Side-chain replacements in an antibody against a Hymenobacter protein

The target is a putative small secreted protein from Hymenobacter.

Target sequence: MKKALYPMLAAALLLSACDEADIEKGTPSCVRQKIINLERDTPCDEGAYVKEYSFQGKTVYVFDAGNCIADGSAEVTDADCNTLGYLGGFGGSIQINGENFSNAKYKRTVWEQ

Starting antibody Fv, numbered sequentially along each chain: VH: EVQLVESGGGLVQPGGSLRLSCAASGLTSDDVSERWVRQAPGKGLEWVSLILSDGSTYYADSVKGRFIISRHNSKNILYLQMNSLRAEDTAVYFCARPDPEIEPTVWGQGTAVTVSA VL: DIQLTQSPSFLSASVGDRVTITCRASQGIRYYLAWYQQKPGRAPKLLIYAAEALQSGVPSRFSGSGSGTVFTLTISSLQPEDFATYYCQQIRLTPHTFGQGTKLEIK

This is the structural model for those sequences.
Amino acid sequence: MKKALYPMLAAALLLSACDEADIEKGTPSCVRQKIINLERDTPCDEGAYVKEYSFQGKTVYVFDAGNCIADGSAEVTDADCNTLGYLGGFGGSIQINGENFSNAKYKRTVWEQ
Amino acid sequence: EVQLVESGGGLVQPGGSLRLSCAASGLTSDDVSERWVRQAPGKGLEWVSLILSDGSTYYADSVKGRFIISRHNSKNILYLQMNSLRAEDTAVYFCARPDPEIEPTVWGQGTAVTVSA
Amino acid sequence: DIQLTQSPSFLSASVGDRVTITCRASQGIRYYLAWYQQKPGRAPKLLIYAAEALQSGVPSRFSGSGSGTVFTLTISSLQPEDFATYYCQQIRLTPHTFGQGTKLEIK
């Protein structure tokens, strides 16, 4: 009863609980980590988001860091967080993996600022 | 293929005004950003202004309050209204926009502005 | 404003050489960096966006790498048409500043 097991356990739980409150359930763990990194690192106060799509028979994720990063490209990954390409921005890219991304079907927004 | 042609450059006295135009031809889209970049003689590239597809505008500090970026209602002509011109504004002005297809980003050939007494 | 410093400012090289140009940002810009090629009297040409993504129509001998504050443009085997001035540009925050340029000349 005299040793400090309690403080270490409480600290770990608090960190875990704060990070999960804003991300939709069922989001892959690597995508969750990229969202946490994006939220920490974005200079924007609002407008950042991560959206889930169906594309080429796979689930993919679009990472948009917010409109204050004017003309920035949005990264697209698969569910294992392999980068598939970048949409929009100065490069003018509209294709991912050889196909127009307008063919992708929106599923849900898994996180937004 | 999208082609961009700048016009409206010329010789102007300090304090004067010019309006640059950038006409886009070929297959174009309203859903792209457009920008002005300038290059003074013998110098590097300088970002001047940006207009996003939603109409939001941004400016370099050196031109803020003097230059106004805008688009024609048809969105096939980009403008740069340049007021209170200074010698430091002397440059070739380029417009640029991405093509909405998978084609390379398109730049105009530039229009020269000389601000001299 | 975010400042970009390119190294070297001048580079002399031969056809077939491997060339590397470095761009350093005054603060972190993640992957929000583009590379351009410009020949005298011509408009700039976008080569690389998002630090590493090759623009459509750009030869595969060009590659970009880096994140945060240090970025590189590499030409794996220099060709005669690659002698030009190269610029980096950051697009994380307006104003979208350019580096001072690197002039690549034939040896």
């Amino acid at each position: 009863m005299k040793k400090a097991l309690y403080p270490m356990l409480a600290a770990a739980l608090l960190l875990s609980a704060c990070d999960e409150a804003d991300i939709e359930k069922g989001t892959p763990s690597c995508v969750r980590q990229k969202i946490i990194n994006l939220e920490r690192d974005t200079p924007c106060d609002e407008g950042a988001y991560v959206k889930e799509y169906s594309f080429q028979g796979k689930t993919v994720y679009v990472f948009d860091a917010g409109n204050c990063i004017a003309d920035g490209s949005a990264e697209v990954t698969d569910a294992d967080c392999n980068t598939l390409g970048y949409l929009g921005g100065f490069g003018g890219s509209i294709q991912i993996n050889g196909e127009n991304f307008s063919n992708a079907k929106y599923k849900r927004t898994v996180w937004e600022q | 293929e999208v082609q961009l042609v700048e016009s409206g450059g010329g010789l102007v006295q300090p304090g004067g005004s010019l309006r640059l135009s950038c006409a886009a031809s070929g297959l174009t889209s309203d859903d792209v950003s457009e920008r002005w970049v300038r290059q003074a003689p013998g110098k590097g590239l300088e970002w001047v202004s940006l207009i996003l597809s939603d109409g939001s505008t941004y400016y370099a500090d050196s031109v803020k309050g003097r230059f106004i970026i805008s688009r024609h209602n048809s969105k096939n002509i980009l403008y740069l209204q340049m007021n209170s011109l200074r010698a430091e504004d002397t440059a070739v002005y380029f417009c640029a926009r991405p093509d909405p297809e998978i084609e390379p980003t398109v730049w105009g050939q530039g229009t020269a502005v000389t601000v001299s007494a | 404003d975010i400042q970009l410093t390119q190294s070297p400012s001048f580079l002399s090289a031969s056809v077939g050489d491997r060339v590397t140009i470095t761009c350093r940002a005054s603060q972190g810009i993640r992957y929000y960096l583009a590379w351009y090629q410009q020949k005298p009297g011509r408009a700039p040409k976008l080569l690389i966006y998002a630090a590493e993504a090759l623009q459509s129509g750009v030869p595969s001998r060009f590659s970009g790498s880096g994140s945060g504050t240090v970025f590189t443009l590499t030409i794996s085997s220099l060709q005669p048409e690659d002698f030009a001035t190269y610029y980096c540009q950051q697009i994380r925050l307006t104003p979208h500043t350019f580096g001072q340029g690197t002039k690549l000349e034939i040896k």

All structures and changes in binding described here are computational predictions, unconfirmed by measurement.

As a result of light-chain I91Y, predicted affinity decreases. In the starting design, our baseline, this CDR-L3 isoleucine rests against the target's D71. The mutant cannot be placed reliably on the target, so we cannot say what the larger aromatic side chain does. Isoleucine stays.

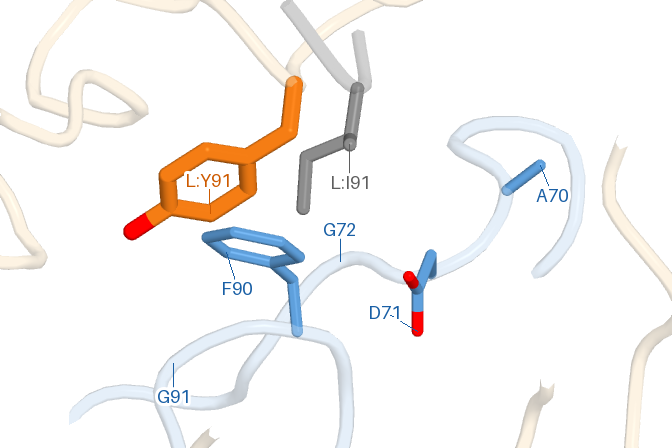
Light-chain I91Y near target D71 and F90, with the old side chain gray, the new one orange and target residues blue. Only one of the repeated predictions is pictured each time, with dashes for its possible hydrogen bonds; only those that persist from model to model count as bonds in the text.

Next comes light-chain A53W, which is predicted to bind more weakly than the baseline. The CDR-L2 alanine lies against the target's Y86. Tryptophan may be too bulky here, though the modelled complex is too uncertain to show this. We keep alanine.

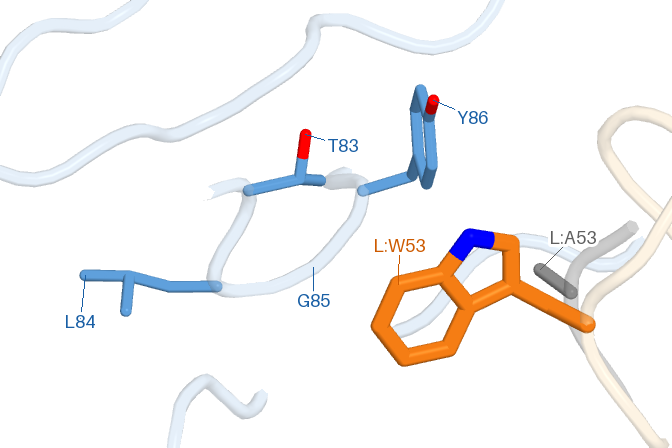
Light-chain A53W with target residues T83 to Y86.

For light-chain R30S, the prediction is improved binding. The CDR-L1 arginine only grazes the target's L38, D41 and A65, and serine makes no lasting contact. Perhaps a long, flexible, charged side chain costs more than such marginal contacts repay. This mutant becomes the baseline.

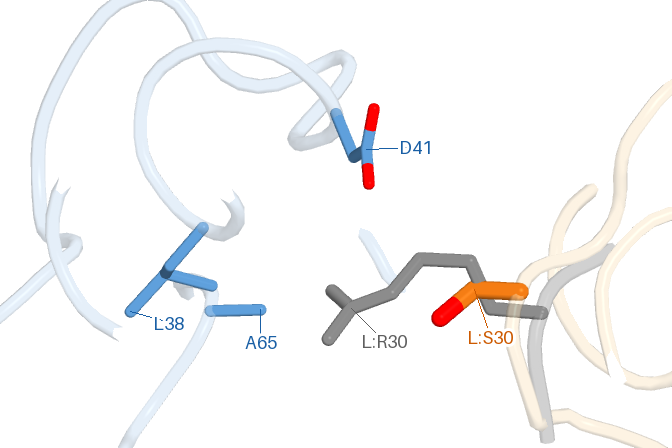
Light-chain R30S with target L38, D41 and A65.

Light-chain I91Y, now made alongside S30, is expected to bind on par with the baseline. Here isoleucine only brushes the target's I69, A70, D71 and F90. Tyrosine settles against F90, which also gains light-chain Y49 as a neighbor but loses heavy-chain R35. The trade appears even, and isoleucine remains. Notice that the same replacement can fare differently in a different background.

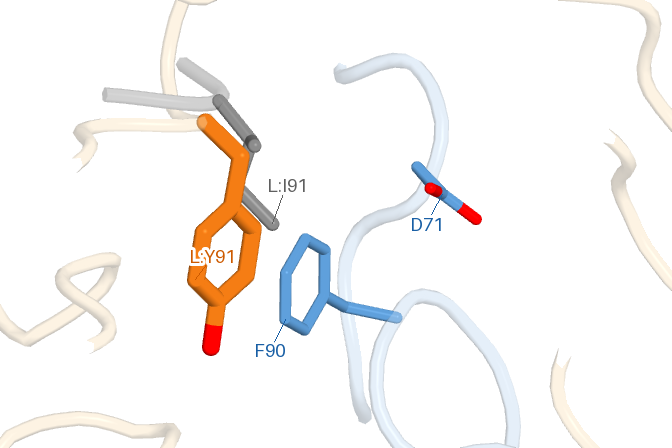
Light-chain I91Y with target D71 and F90.

If the binder acquires light-chain R92Y, the modelled complex is more stable. Both residues, in CDR-L3, hydrogen-bond to the backbone of target D41 and lie against P43. The new contacts are elsewhere: heavy-chain L50 and L52 meet target D71, and heavy-chain Y58 meets A70. Aromatic rings pair well with proline, and tyrosine may help seat the whole binder. We carry Y92 forward.

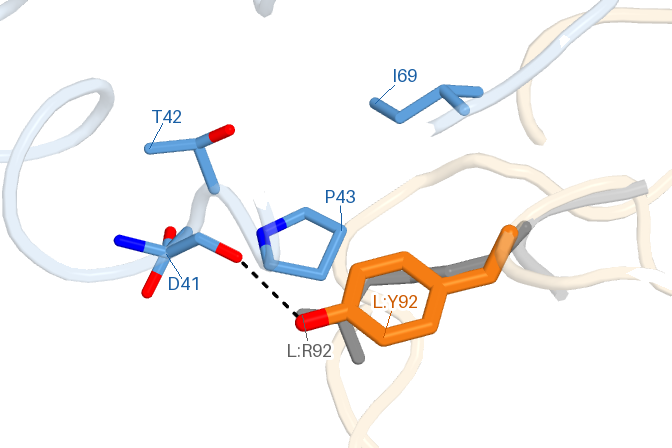
Light-chain R92Y with target D41, T42, P43 and I69.

For predicted binding, light-chain A53L is strongly detrimental. Leucine touches the target's Y86 just as alanine does, so the contacts do not explain the loss. Together with the tryptophan result, it suggests that this position prefers a small side chain. Alanine stays.

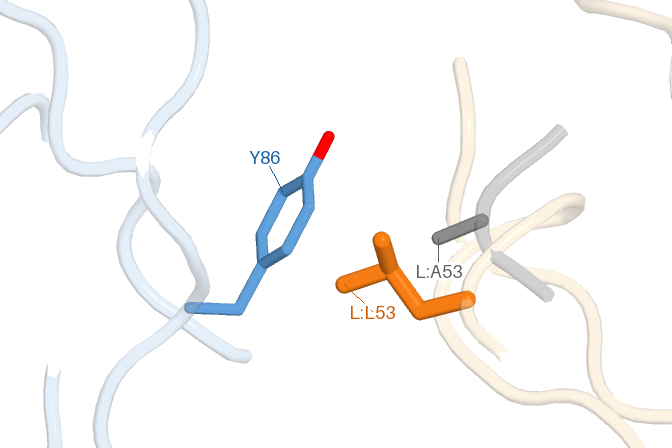
Light-chain A53L with target Y86.

With heavy-chain S29F, computed affinity holds about steady. The CDR-H1 serine has no regular partner on the target, and phenylalanine only skims I94. So slight a hydrophobic contact apparently adds little, and the baseline is unchanged.

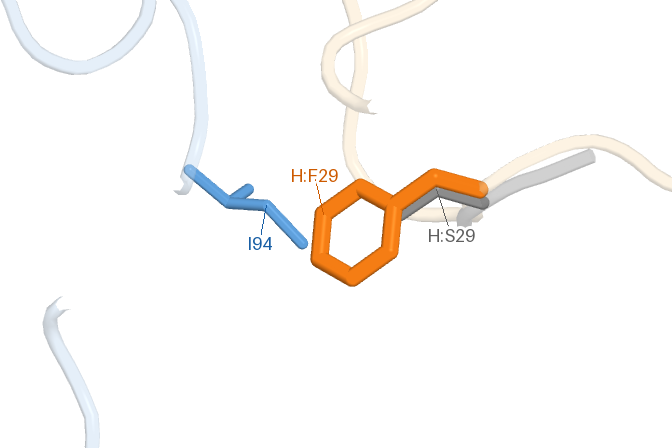
Heavy-chain S29F with target I94.

The heavy-chain R35Y mutant is predicted to bind far more weakly than the baseline. This CDR-H1 arginine forms a salt bridge with the target's D71 and lies against F90. With tyrosine, no dependable binding arrangement emerges. A neutral ring cannot supply the positive charge that complements aspartate, which probably accounts for the loss. We retain arginine.

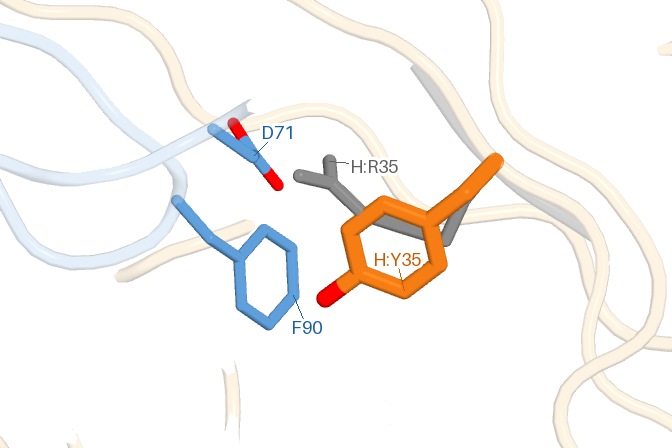
Heavy-chain R35Y, laid onto the earlier design's pose, with target D71 and F90.

For heavy-chain D99N, the calculation indicates improved binding. Neither residue at this CDR-H3 position keeps contact with the target, so any explanation is indirect. Asparagine keeps roughly the shape of aspartate without its charge, which might alter the loop's conformation or ease repulsion from acidic target residues. N99 joins the baseline.

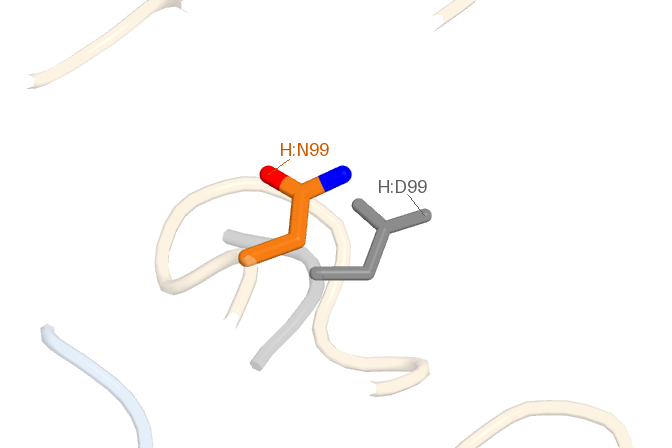
Heavy-chain D99N, with no target residue near enough to be drawn.

The light-chain A50K mutant is expected to bind much more weakly than the baseline. Like the CDR-L2 alanine it replaces, lysine touches target Y86, and it adds a hydrogen bond to the backbone of S73. Heavy-chain L50 also gains contact with target A70. However, light-chain Y49 loses its hydrogen bond to the target's G91 backbone, and light-chain I91 leaves D71. The long side chain seems to disturb its neighbors, showing that a new hydrogen bond need not be a net gain. We keep alanine.

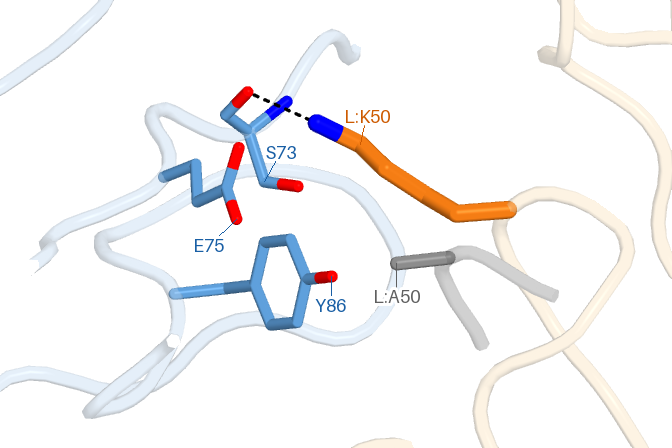
Light-chain A50K with target S73, E75 and Y86.

Once the binder carries light-chain Y32V, the predicted complex is far less stable. The CDR-L1 tyrosine spans the target's I69 and G72, whereas valine reaches only I69. Light-chain Y49 picks up contact with target S73, evidently too little to compensate. A flat ring can lie close against glycine, and the short, branched valine probably leaves that surface uncovered. Tyrosine stays.

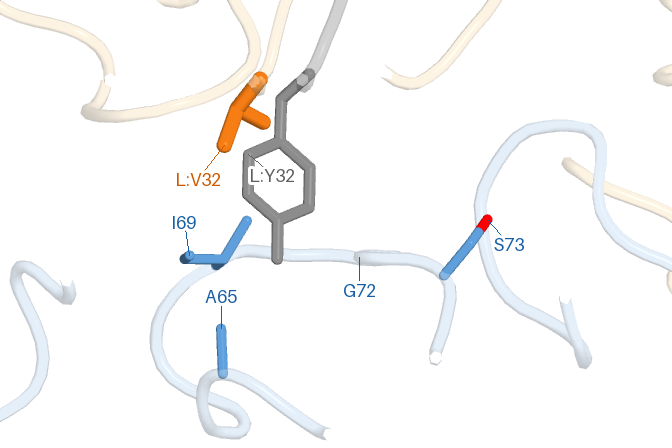
Light-chain Y32V with target A65, I69, G72 and S73.

Heavy-chain T105V is detrimental to modelled binding. Both side chains at this CDR-H3 position rest against the target's F90, and the contacts reveal no cause. Since valine swaps threonine's hydroxyl for a methyl, the polar group may matter; in the starting design, T105 did hydrogen-bond to the F90 backbone. Threonine remains.

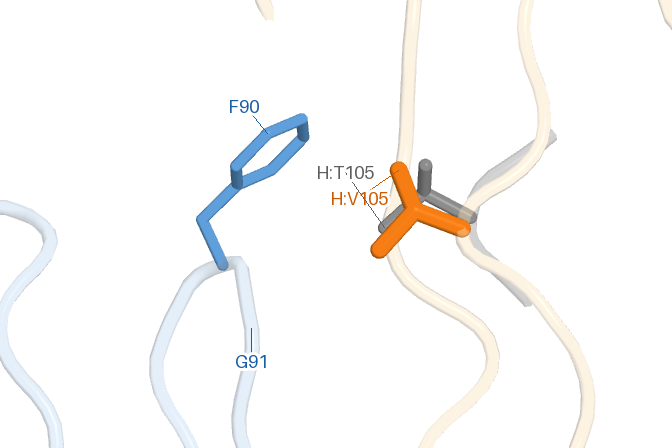
Heavy-chain T105V with target F90 and G91.

Following light-chain I91M, predicted affinity increases. Isoleucine sits against target D71, while methionine only lightly contacts I69 and D71. At the target's Y86, light-chain E52 gains close contact and light-chain Y49 loses it. These shifts offer no clear explanation, though a flexible, unbranched side chain may fit the space more easily. This mutant is the new baseline.

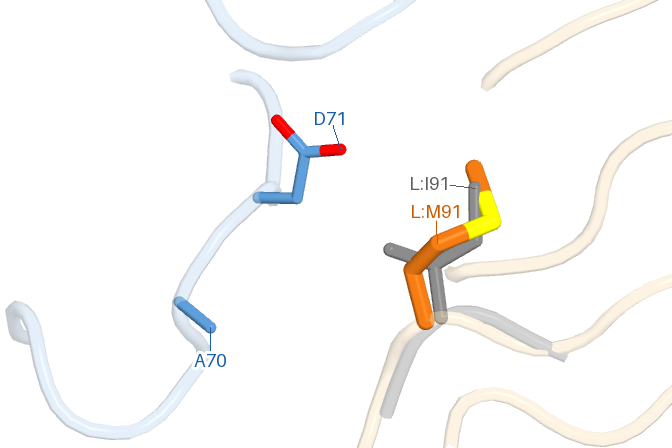
Light-chain I91M with target A70 and D71.

Light-chain Y49L gives a mutant predicted to bind more weakly than the baseline. This framework tyrosine covers the target's G91 and G92 and hydrogen-bonds to the G91 backbone. Leucine touches Y86 and G91 but cannot make that bond. Light-chain Y31 also loses its hydrogen bonds to the backbone of target S73 and E75, and light-chain Y32 leaves G72. New contacts, from heavy-chain E101 to target I94 and light-chain M91 to F90, apparently fall short. We keep tyrosine.

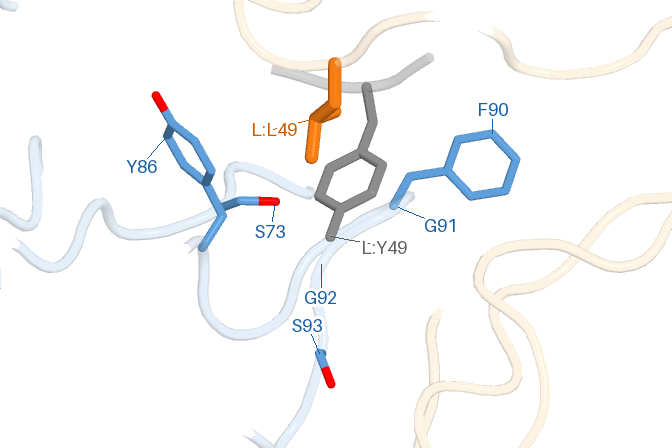
Light-chain Y49L with target S73, Y86 and F90 to S93.

For heavy-chain L50G, the prediction is weakened binding. The CDR-H2 leucine lies against the target's D71, and glycine, having no side chain, gives up that contact. This probably leaves a gap beside the salt bridge from heavy-chain R35. Leucine stays.

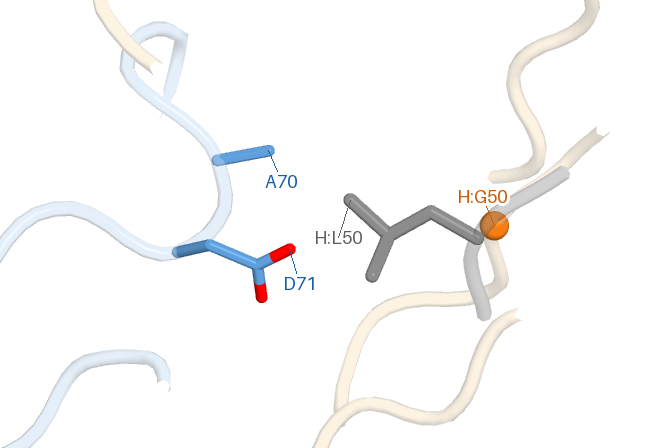
Heavy-chain L50G with target A70 and D71.

The light-chain M91Y mutant is expected to show far weaker binding than the baseline. Tyrosine trades methionine's light contacts with target I69 and D71 for contact with F90, which loses heavy-chain A96, P98 and T105. Heavy-chain R35 gains a hydrogen bond to the F90 backbone, and heavy-chain P98 and P100 meet target G92. The ring seems to rearrange the surroundings of F90, at a cost that depends on the background: it was tolerated once but never helped. Methionine remains.

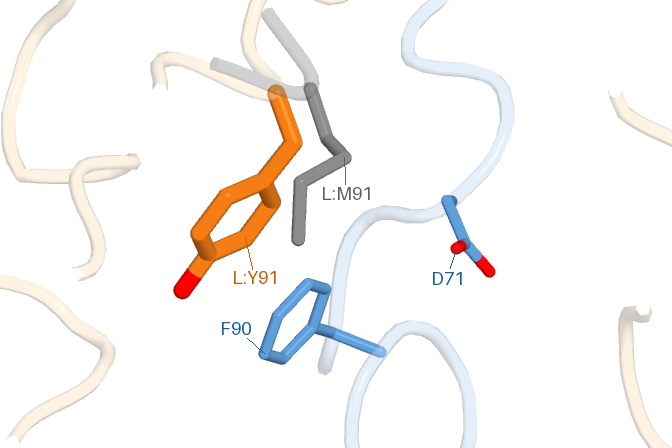
Light-chain M91Y with target D71 and F90.

Should the binder acquire heavy-chain Y58T, the modelled complex is about as stable as before. The CDR-H2 tyrosine touches the target's A70, and threonine loses that contact, while light-chain M91 gains one with F90. The ring's contribution is either small or offset, and the baseline stands.

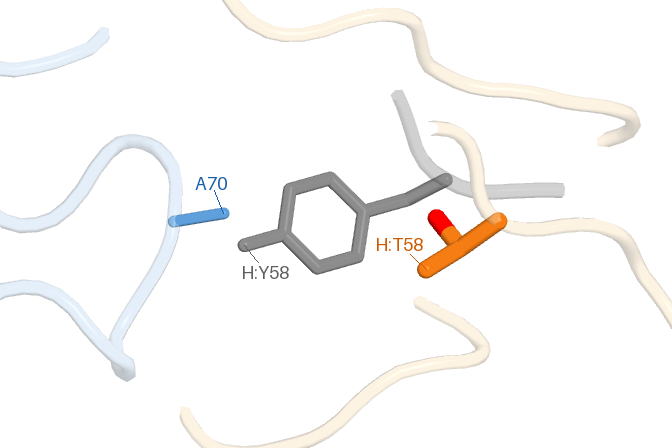
Heavy-chain Y58T with target A70.

The best design combines light-chain R30S, I91M and R92Y with heavy-chain D99N. It is predicted to bind far better than the starting design, and its interface is modelled with confidence.

Final sequence: VH: EVQLVESGGGLVQPGGSLRLSCAASGLTSDDVSERWVRQAPGKGLEWVSLILSDGSTYYADSVKGRFIISRHNSKNILYLQMNSLRAEDTAVYFCARPNPEIEPTVWGQGTAVTVSA VL: DIQLTQSPSFLSASVGDRVTITCRASQGISYYLAWYQQKPGRAPKLLIYAAEALQSGVPSRFSGSGSGTVFTLTISSLQPEDFATYYCQQMYLTPHTFGQGTKLEIK

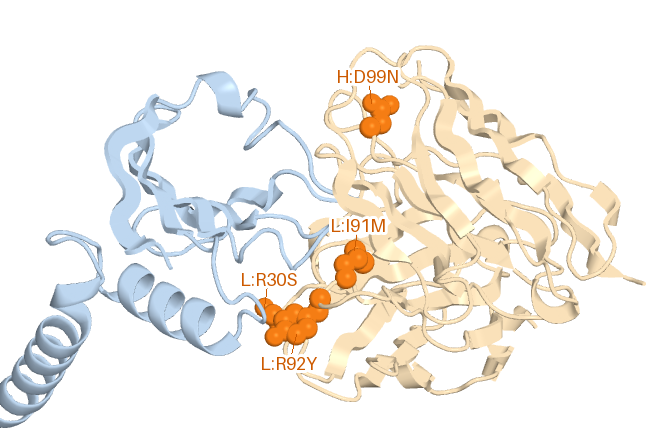
The final complex, with the target pale blue, the binder pale orange and the side chains that differ from the start as orange spheres.

What does this target want? The predictions favor a binder that grips its loops around D71 and F90. For D71, that means the positive charge of heavy-chain R35 and the hydrophobic bulk of heavy-chain L50, accompanied by a hydrogen bond from heavy-chain S33. F90 is enclosed by heavy-chain R35, A96, P98, T105 and W107 and light-chain Y36 and L46, with threonine preferred to valine at 105.

On the light chain, the predictions favor tyrosine at 32 against target I69 and G72, at 49 against G91 and G92, and at 92 against D41 and P43. Light-chain 91 does best with flexible methionine, and light-chain 50 and 53 with small alanines facing target Y86. At light-chain 30 and heavy-chain 99, which make little or no contact, neutral polar residues are preferred to the original charged ones. They argue against larger side chains at light-chain 50 and 53, tyrosine at light-chain 91, shortening light-chain Y32 or Y49, and giving up the salt bridge to D71.